# Learning what a DinB family protein wants from an antibody

The target is a DinB family protein from Cytophagales, and the sequence shown may be one domain of it.

Target sequence: MTIPEIQQTLTDRYRAFLSLTAPLTDAQFYAPTAEGKWSVAETLQHLYLSARPVARLLAGPRDGLHSFGKPVGPSRPYAQLVADYRQALVDNGIKAPASMSARAEDLAERATVENNFAAAHQRVVDVLANWTDDDLESYQVPHPAMGLLTLREMLYFTAYHILHHLEPTRNYLSEKGLD

Starting antibody, heavy and light variable domains: VH: DVQLQESGPSLVKPSQTLSLTCSVTGDSVTSNFWSWIRKFPGNRLEYMGYVFTGGFTLYNPSLKSRISITRDTSKNQYYLDLNSVTTEDTATYYCANLGNGYWGQGTLVTVSA VL: DIVLTQSPATLSVTPGNSVSLSCRASQSLVDFLHWYQQKSHESPRLLIKYIEDRASGIPSRFRGRGRGTRFRLSINSVETEDFGMYFCQQDLFMKLTFGGGTKLEIK

Structure prediction before any mutation:
Amino acid sequence: MTIPEIQQTLTDRYRAFLSLTAPLTDAQFYAPTAEGKWSVAETLQHLYLSARPVARLLAGPRDGLHSFGKPVGPSRPYAQLVADYRQALVDNGIKAPASMSARAEDLAERATVENNFAAAHQRVVDVLANWTDDDLESYQVPHPAMGLLTLREMLYFTAYHILHHLEPTRNYLSEKGLD
Amino acid sequence: DVQLQESGPSLVKPSQTLSLTCSVTGDSVTSNFWSWIRKFPGNRLEYMGYVFTGGFTLYNPSLKSRISITRDTSKNQYYLDLNSVTTEDTATYYCANLGNGYWGQGTLVTVSA
Amino acid sequence: DIVLTQSPATLSVTPGNSVSLSCRASQSLVDFLHWYQQKSHESPRLLIKYIEDRASGIPSRFRGRGRGTRFRLSINSVETEDFGMYFCQQDLFMKLTFGGGTKLEIK
């Protein structure tokens, strides 16, 4: 995917998530989706915490991105990156780091949770205006679940990560008649 | 319920290799970042390096010629090897997962003839 | 390499008073600056991540602030359990360094 395609995918997906959950009451927004499962609020907080470092890294100086050397080859296609991430979850039982996991007692009011989620993803979209497609192939960075990713692959992950949580949330809300 | 436990010798002779083991319970060393940090007499902390997902490493440049961090995913352990030690390597050594805030209890290693 | 300079080296305070600890970076960290506490005979404990976000279970009397190269940790109404060492730590580009530390001790 090109930078404009990545920007459009991010924008469409984070807005779709907010549109899906907008009709919920505050009680429904904070209620666990099942025993031992995250609420909608916790899911949005997790997505915010996952996107925030990506946005901040892309906005910062580039010199330190050489710490992990140059990528060995081109970025995987989007579909291949998604398949590899899904396979990693199956093989390893990978959990979100605690630094990216929401806690119910740490959640802010609803407007703040929603605004943080939107702003972090919009910031990724905005800072990409300062990047070229070639730049995205020139650097690699660590991902806790996938190892070294190119910047393009990190952006593919960020875009997919929204969808990864959106689809189960949509299914849950449909099952409960809350859509 | 994640626990990290350092083990290894408390005394190492100069010019030898310092070898430590971190045993991890409650989480898997196959993913995320698994670090070694040391605290010198006088309370200065030094980050030594880490191993992470895929077996990749990053080392403190000051140690780069002497340090190796490896893992054994079947035992759920990761390791520090520090070659050619001197008395200046005397420190308390910690294993840690800094992203999650988990630290071992620390083990004092003295380098002395 | 990024150097973190902490000041003061030692800070003496009477419990109930407030303090502020300084950390200065040799280059902009964006917001990749974190704070640790280490009490005697204990492992370091994460207090603040990303300048201002308290770690889980950390009391609200701990507050971080700063931008770019200049950062501060504030402790409002210091309690007796707060005495010990405080370190700033940066991980810009996943290259980690620690500051030299500030010792907080009873006056």

Every structure and every binding outcome here is computed by a model, and none has been measured. H: marks the antibody's heavy chain and L: its light chain, each numbered sequentially from its first residue; residues without a prefix belong to the target.

## 1. H:N32G with H:G99D

The starting antibody is the first incumbent. In its first heavy-chain loop, H:Asn32 shares a backbone-to-backbone hydrogen bond with Pro144. In the third, the backbone of H:Gly99 hydrogen-bonds to Ser99. One mutation removes a side chain and the other adds a charged one. In terms of binding, is this variant an improvement or a regression?

A regression, by prediction, so the starting antibody stays. H:Gly32 keeps the bond to Pro144, and the backbone of H:Asp99 now bonds with Ala98 and Ser99. What disappears is the packing of the neighbouring H:Asn100 on Ala98. Perhaps the new side chain at 99 disturbs its neighbour, but with two mutations made together, neither can be blamed alone.

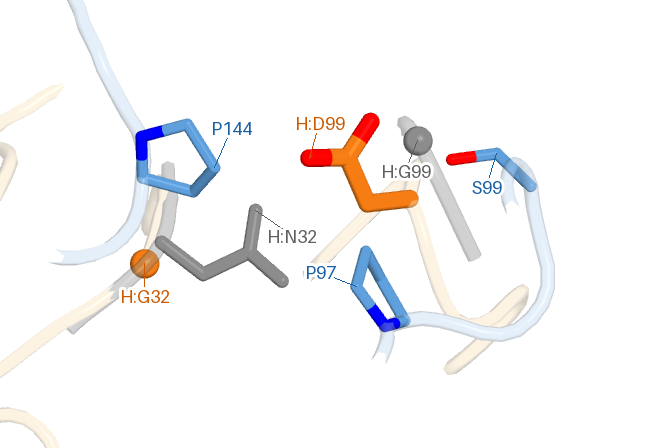
H:G99D and H:N32G near Pro97, Ser99 and Pro144, with the old side chains in gray, the new ones in orange and the target's residues in blue. Here and below, any dashes link polar atoms that lie close in one sampled model; the description keeps to bonds found in a majority of the models.

## 2. H:T30K

H:Thr30 sits in the first heavy-chain loop, at the edge of the interface, where it just grazes Asn92. The mutation swaps a small polar side chain for a long, positively charged one. Better, worse or a tie?

Better, the model predicts, and H:Lys30 is carried forward. Its contacts are still light, but they now reach Asp91 as well as Asn92. A likely reason is charge: a positive lysine suits the neighbourhood of a negative aspartate.

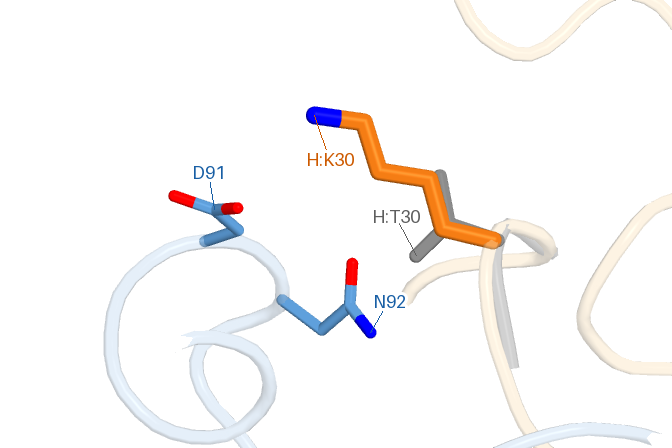
H:T30K beside Asp91 and Asn92.

## 3. H:N100D

In the third heavy-chain loop, H:Asn100 packs against Pro97 and Ala98, and its side chain hydrogen-bonds to the backbone of Ala98 and Ser99. The mutation keeps nearly the same size and shape but makes the side chain negative. What is its likely effect?

Likely a gain in binding, so H:Asp100 joins the incumbent. All the old contacts persist, and a hydrogen bond to the side chain of Ser99 is added. Nearby, H:Tyr102 now packs on Ala98 and L:Tyr50 on Arg56, while L:Phe93 lets go of Leu57. The inference is that a charged carboxylate makes stronger hydrogen bonds here than a neutral amide does.

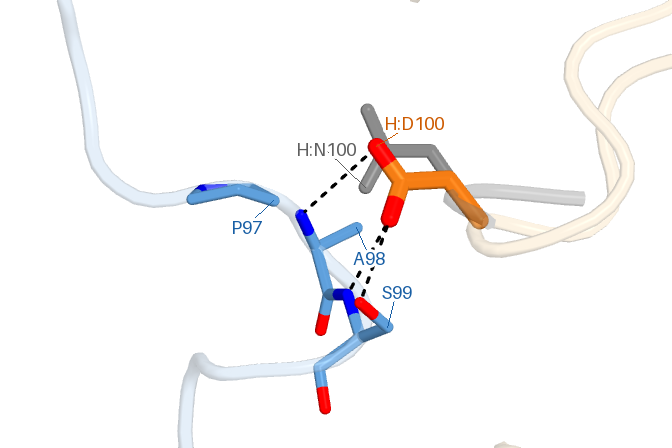
H:N100D against Pro97, Ala98 and Ser99.

## 4. H:G99N

Next door, H:Gly99 has only a slight contact with Ser99. This mutation gives it a polar, uncharged side chain. True or false: the antibody no longer binds as well as the incumbent?

True, according to the prediction; it binds less well, and glycine stays. The odd part is that H:Asn99 touches Ser99 about as lightly as glycine did. The contacts therefore don't explain the loss, though it does show that an added side chain here can hurt without any partner mutation.

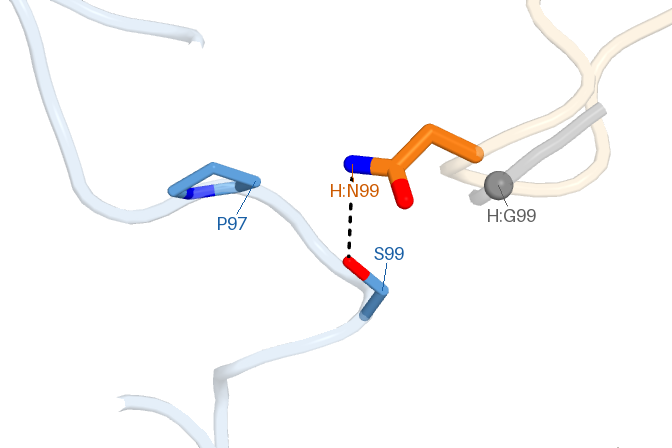
H:G99N near Pro97 and Ser99.

## 5. L:D53E with L:K95R

Both mutations preserve charge. L:Asp53, in the second light-chain loop, forms a salt bridge with Arg52. L:Lys95, in the third, packs on Ser67. One side chain grows by a carbon, and the other trades an amine for a broader guanidinium group. Would the pair strengthen the antibody's grip?

Yes, the grip is predicted to strengthen, and both mutations are carried forward. L:Glu53 keeps the salt bridge, while L:Arg95 now hydrogen-bonds to Ser67. There is a blemish: L:Lys49 comes close to Arg52, like charge facing like. Arginine's greater capacity for hydrogen bonding may help, but the trial can't divide the credit between the two.

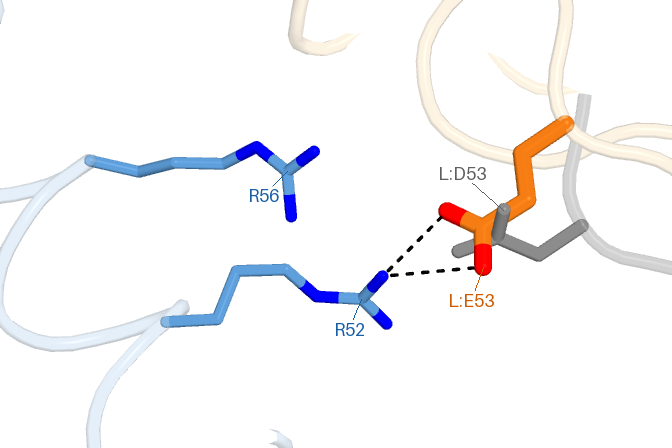
L:D53E near Arg52 and Arg56.

## 6. L:F32Y with L:F93S

L:Phe32, in the first light-chain loop, packs on Arg56. L:Phe93, in the third, packs on Pro61, Gly64 and Leu65, and its backbone hydrogen-bonds to Ser67. The first mutation adds a hydroxyl to the ring; the second removes a ring altogether. I hope you don't mind my asking, but does this reduce the antibody's hold?

Yes, and by a large margin in the prediction, so both phenylalanines stay. L:Tyr32 still packs on Arg56 and adds a hydrogen bond to its backbone, but L:Ser93 keeps no steady contact with the target. A small polar serine can't fill the space of an aromatic ring, which makes position 93 the likelier culprit, though this pairing alone doesn't prove it.

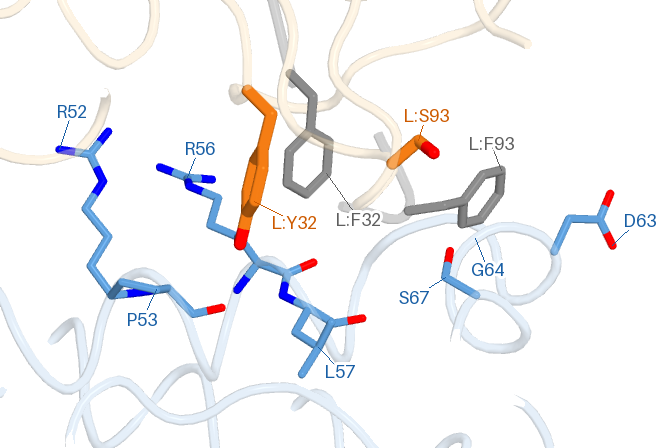
L:F32Y and L:F93S, with Arg52, Arg56, Leu57, Gly64 and Ser67 among the target residues drawn.

## 7. L:F32D with L:Y50Q

L:Phe32 and L:Tyr50 both lay aromatic rings against Arg56. These mutations replace one ring with a negative charge and the other with a polar amide. Is the variant an improvement or a regression over the incumbent?

A regression, the model expects, and the incumbent stands. That may surprise you, because the new contacts look attractive: L:Asp32 forms a salt bridge with Arg56, L:Gln50 hydrogen-bonds to Arg52, and the awkward approach of L:Lys49 to Arg52 is gone. Yet both rings are lost, along with the packing of L:Val30 on Pro61. Perhaps the new polar contacts don't repay that lost packing.

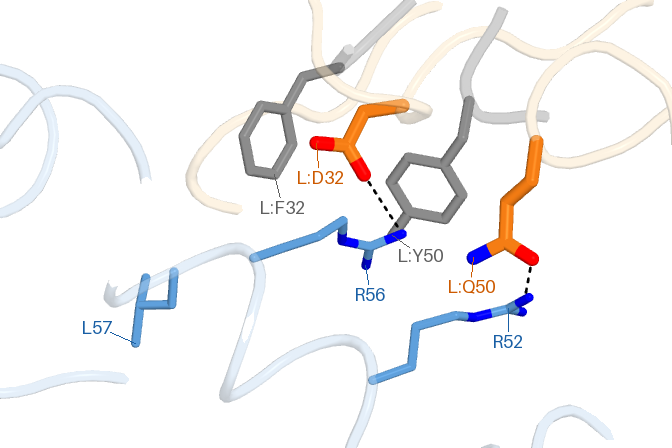
L:Y50Q and L:F32D near Arg52, Arg56 and Leu57.

## 8. H:G26E with H:F52K

The backbone of H:Gly26 hydrogen-bonds to Lys95. H:Phe52, in the second heavy-chain loop, packs on Phe68, Pro142, Gly147 and Leu148. The mutations put a negative side chain at 26 and exchange the ring at 52 for a positive one. How would you tag this variant: better, worse or a tie?

Worse, and far worse, by prediction; neither mutation is kept. The model can't place this variant reliably on the target, so there are no new contacts to interpret. Placing a charge where a ring met a largely nonpolar surface is a plausible cause, but H:G26E could contribute too.

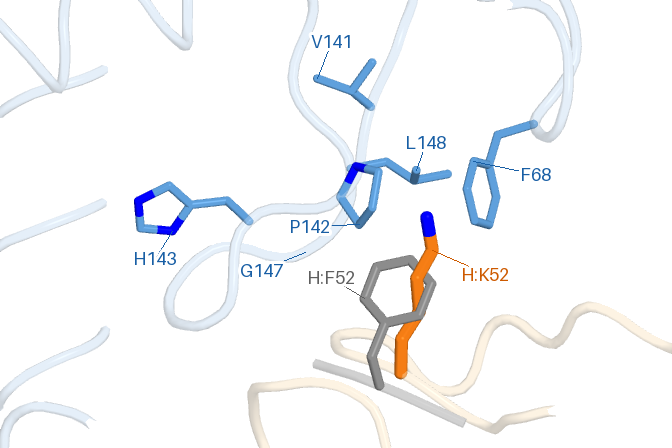
H:F52K laid onto the earlier design's pose, near Phe68, Pro142, Gly147 and Leu148.

## 9. L:F93Y

Back to L:Phe93, with its packing on Pro61, Gly64 and Leu65 and its backbone hydrogen bond to Ser67. This time the ring stays and gains only a hydroxyl. What is the likely effect?

Likely a large loss in binding, so phenylalanine remains. L:Tyr93 packs on the same three residues, and its side chain even hydrogen-bonds to the backbone of Pro61, but the backbone bond to Ser67 is gone. The hydroxyl may be a poor fit in this mostly nonpolar spot, though the contacts hardly account for so big a drop.

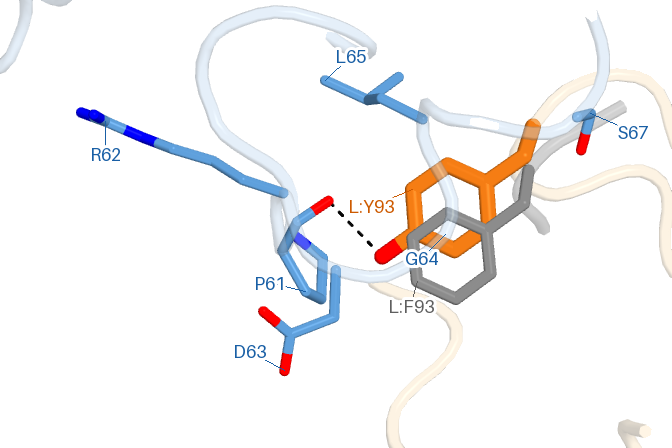
L:F93Y among Pro61, Gly64, Leu65 and Ser67.

## 10. H:S31G with H:Y50T

H:Ser31 only grazes Pro144, while H:Tyr50 packs its ring on Phe68. One mutation strips a side chain to nothing, and the other replaces a ring with a small polar group. True or false: the variant binds less well than the incumbent?

True, and the predicted drop is large; the incumbent is unchanged. Again the model finds no dependable placement, so the new contacts are unknown. Losing an aromatic partner for Phe68 is a reasonable suspect, but the two mutations can't be separated.

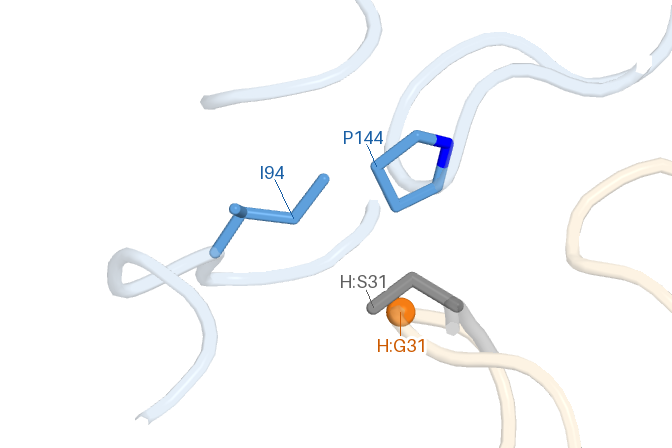
H:S31G laid onto the earlier design's pose, near Ile94 and Pro144.

## 11. H:N32G

This mutation appeared in the first trial with a partner; now it stands alone. In the current incumbent, H:Asn32 packs on Pro97 as well as sharing its backbone hydrogen bond with Pro144. Would trimming it to glycine strengthen the grip?

No, the grip is predicted to weaken greatly, and asparagine stays. H:Gly32 retains the backbone bond but can't pack on Pro97, having no side chain to do it with. That lost packing is the likely reason. Across the interface, L:Tyr50 shifts onto Arg52 and L:Val30 leaves Pro61.

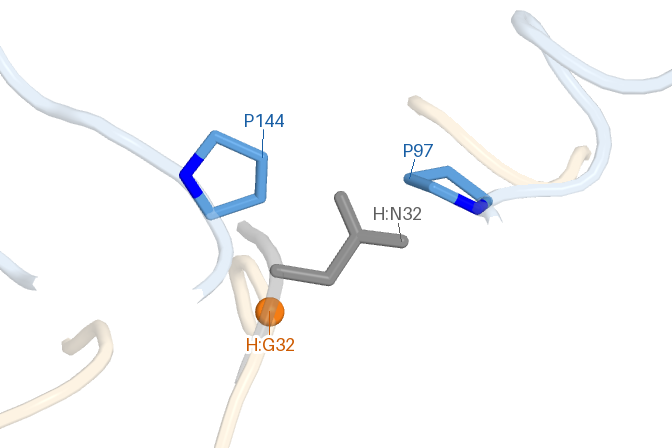
H:N32G near Pro97 and Pro144.

## 12. H:D27E with H:Y102G

H:Asp27 makes a slight contact with Lys95. H:Tyr102, in the third heavy-chain loop, packs on Ala98. The first mutation lengthens an acid, and the second deletes a ring. Does this pair reduce how well the antibody holds on?

Yes, severely, in the model's view, and neither mutation is adopted. Both new residues lack steady contact with the target. H:Asp100 also loses its packing on Pro97 and its hydrogen bond to the side chain of Ser99. Perhaps the tyrosine helps hold that loop in place, though the pairing leaves this unproven.

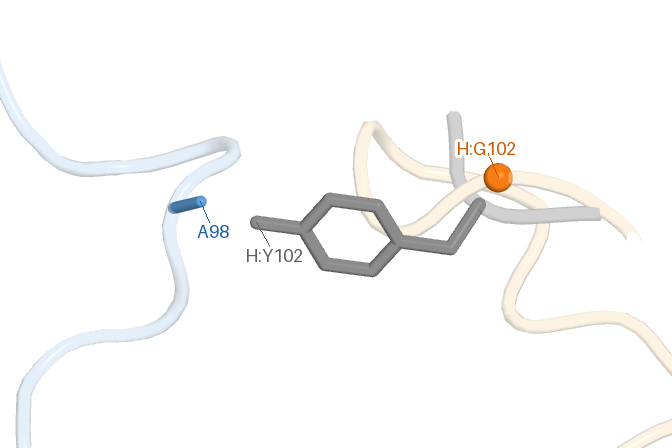
H:Y102G beside Ala98.

## 13. H:N32G with L:F93H

Two familiar positions meet. H:Asn32 packs on Pro97 and bonds with the backbone of Pro144; L:Phe93 packs on Pro61, Gly64 and Leu65, with its backbone bonded to Ser67. Glycine replaces the first, and histidine, a smaller and more polar ring, the second. Is this an improvement or a regression?

A regression, and a large one by prediction, so both original residues stay. The model offers no trustworthy placement to examine. H:N32G is already predicted to be very costly by itself, so this result says little about what histidine adds.

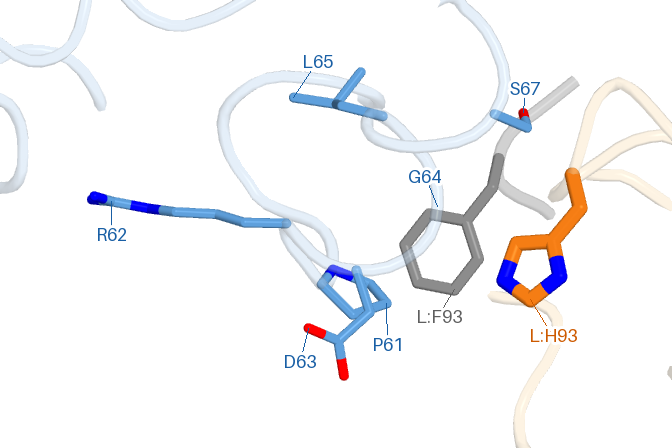
L:F93H near Pro61, Gly64, Leu65 and Ser67.

## 14. H:S31A with L:F32Y

H:Ser31 grazes Pro144, and L:Phe32 packs on Arg56. The first mutation exchanges a hydroxyl for a hydrogen; the second adds a hydroxyl to a ring. Better, worse or a tie?

Better, the model predicts, and both mutations enter the incumbent. H:Ala31 now packs on Ile94, and L:Tyr32 still packs on Arg56. A nonpolar alanine plausibly suits a nonpolar isoleucine better than serine does, but the gain belongs to the pair.

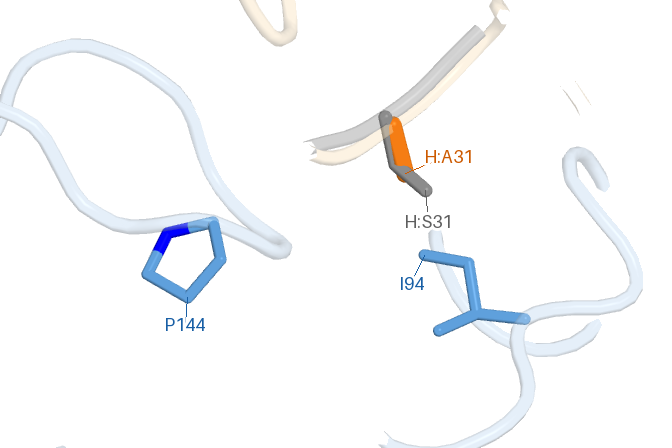
H:S31A near Ile94 and Pro144.

## What this target wants from a binder

The best design is this last variant, carrying H:T30K, H:S31A, H:N100D, L:F32Y, L:D53E and L:K95R. It is predicted to bind far better than the starting antibody.

Final sequence: VH: DVQLQESGPSLVKPSQTLSLTCSVTGDSVKANFWSWIRKFPGNRLEYMGYVFTGGFTLYNPSLKSRISITRDTSKNQYYLDLNSVTTEDTATYYCANLGDGYWGQGTLVTVSA VL: DIVLTQSPATLSVTPGNSVSLSCRASQSLVDYLHWYQQKSHESPRLLIKYIEERASGIPSRFRGRGRGTRFRLSINSVETEDFGMYFCQQDLFMRLTFGGGTKLEIK

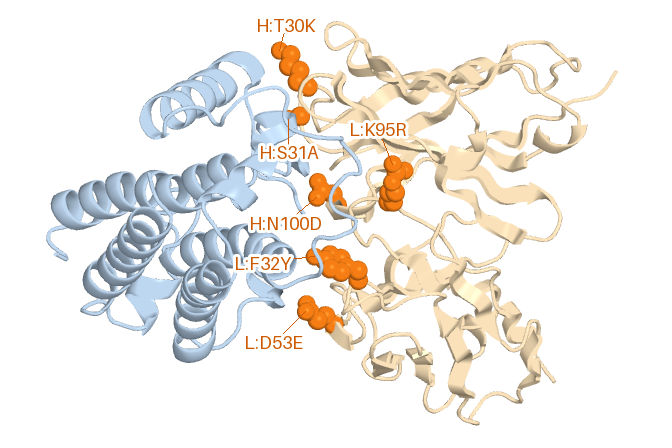
The whole final complex, with the target in pale blue, the binder in pale orange and the side chains that differ from the start as orange spheres.

The predictions favor a binder that matches three kinds of surface.

Around Pro61, Gly64 and Leu65, they favor phenylalanine at L:93. Tyrosine alone is very costly there, and serine and histidine appear only in failed pairs. Around Phe68, Pro142, Gly147 and Leu148, keep the rings of H:Phe52 and H:Tyr50; replacing either coincides with a large loss, though always alongside another mutation.

Along Arg52 and Arg56, they favor an acid at L:53, where glutamate keeps the salt bridge, and aromatic rings at L:32 and L:50. Tyrosine at L:32 is compatible with a gain. Swapping both rings for polar groups is predicted to hurt, even when new polar contacts form.

Around Pro97 to Ser99, they favor aspartate at H:100, asparagine at H:32 and glycine at H:99. Keeping H:Tyr102 also looks wise, with the doubt that it was only tested in a pair. At the edge, lysine at H:30 suits the neighbourhood of Asp91, and alanine at H:31 can pack on Ile94.

Above all, avoid trading a well-packed side chain for a new hydrogen bond or charge on the strength of the contact alone. The gains here mostly keep the existing contacts and add to them.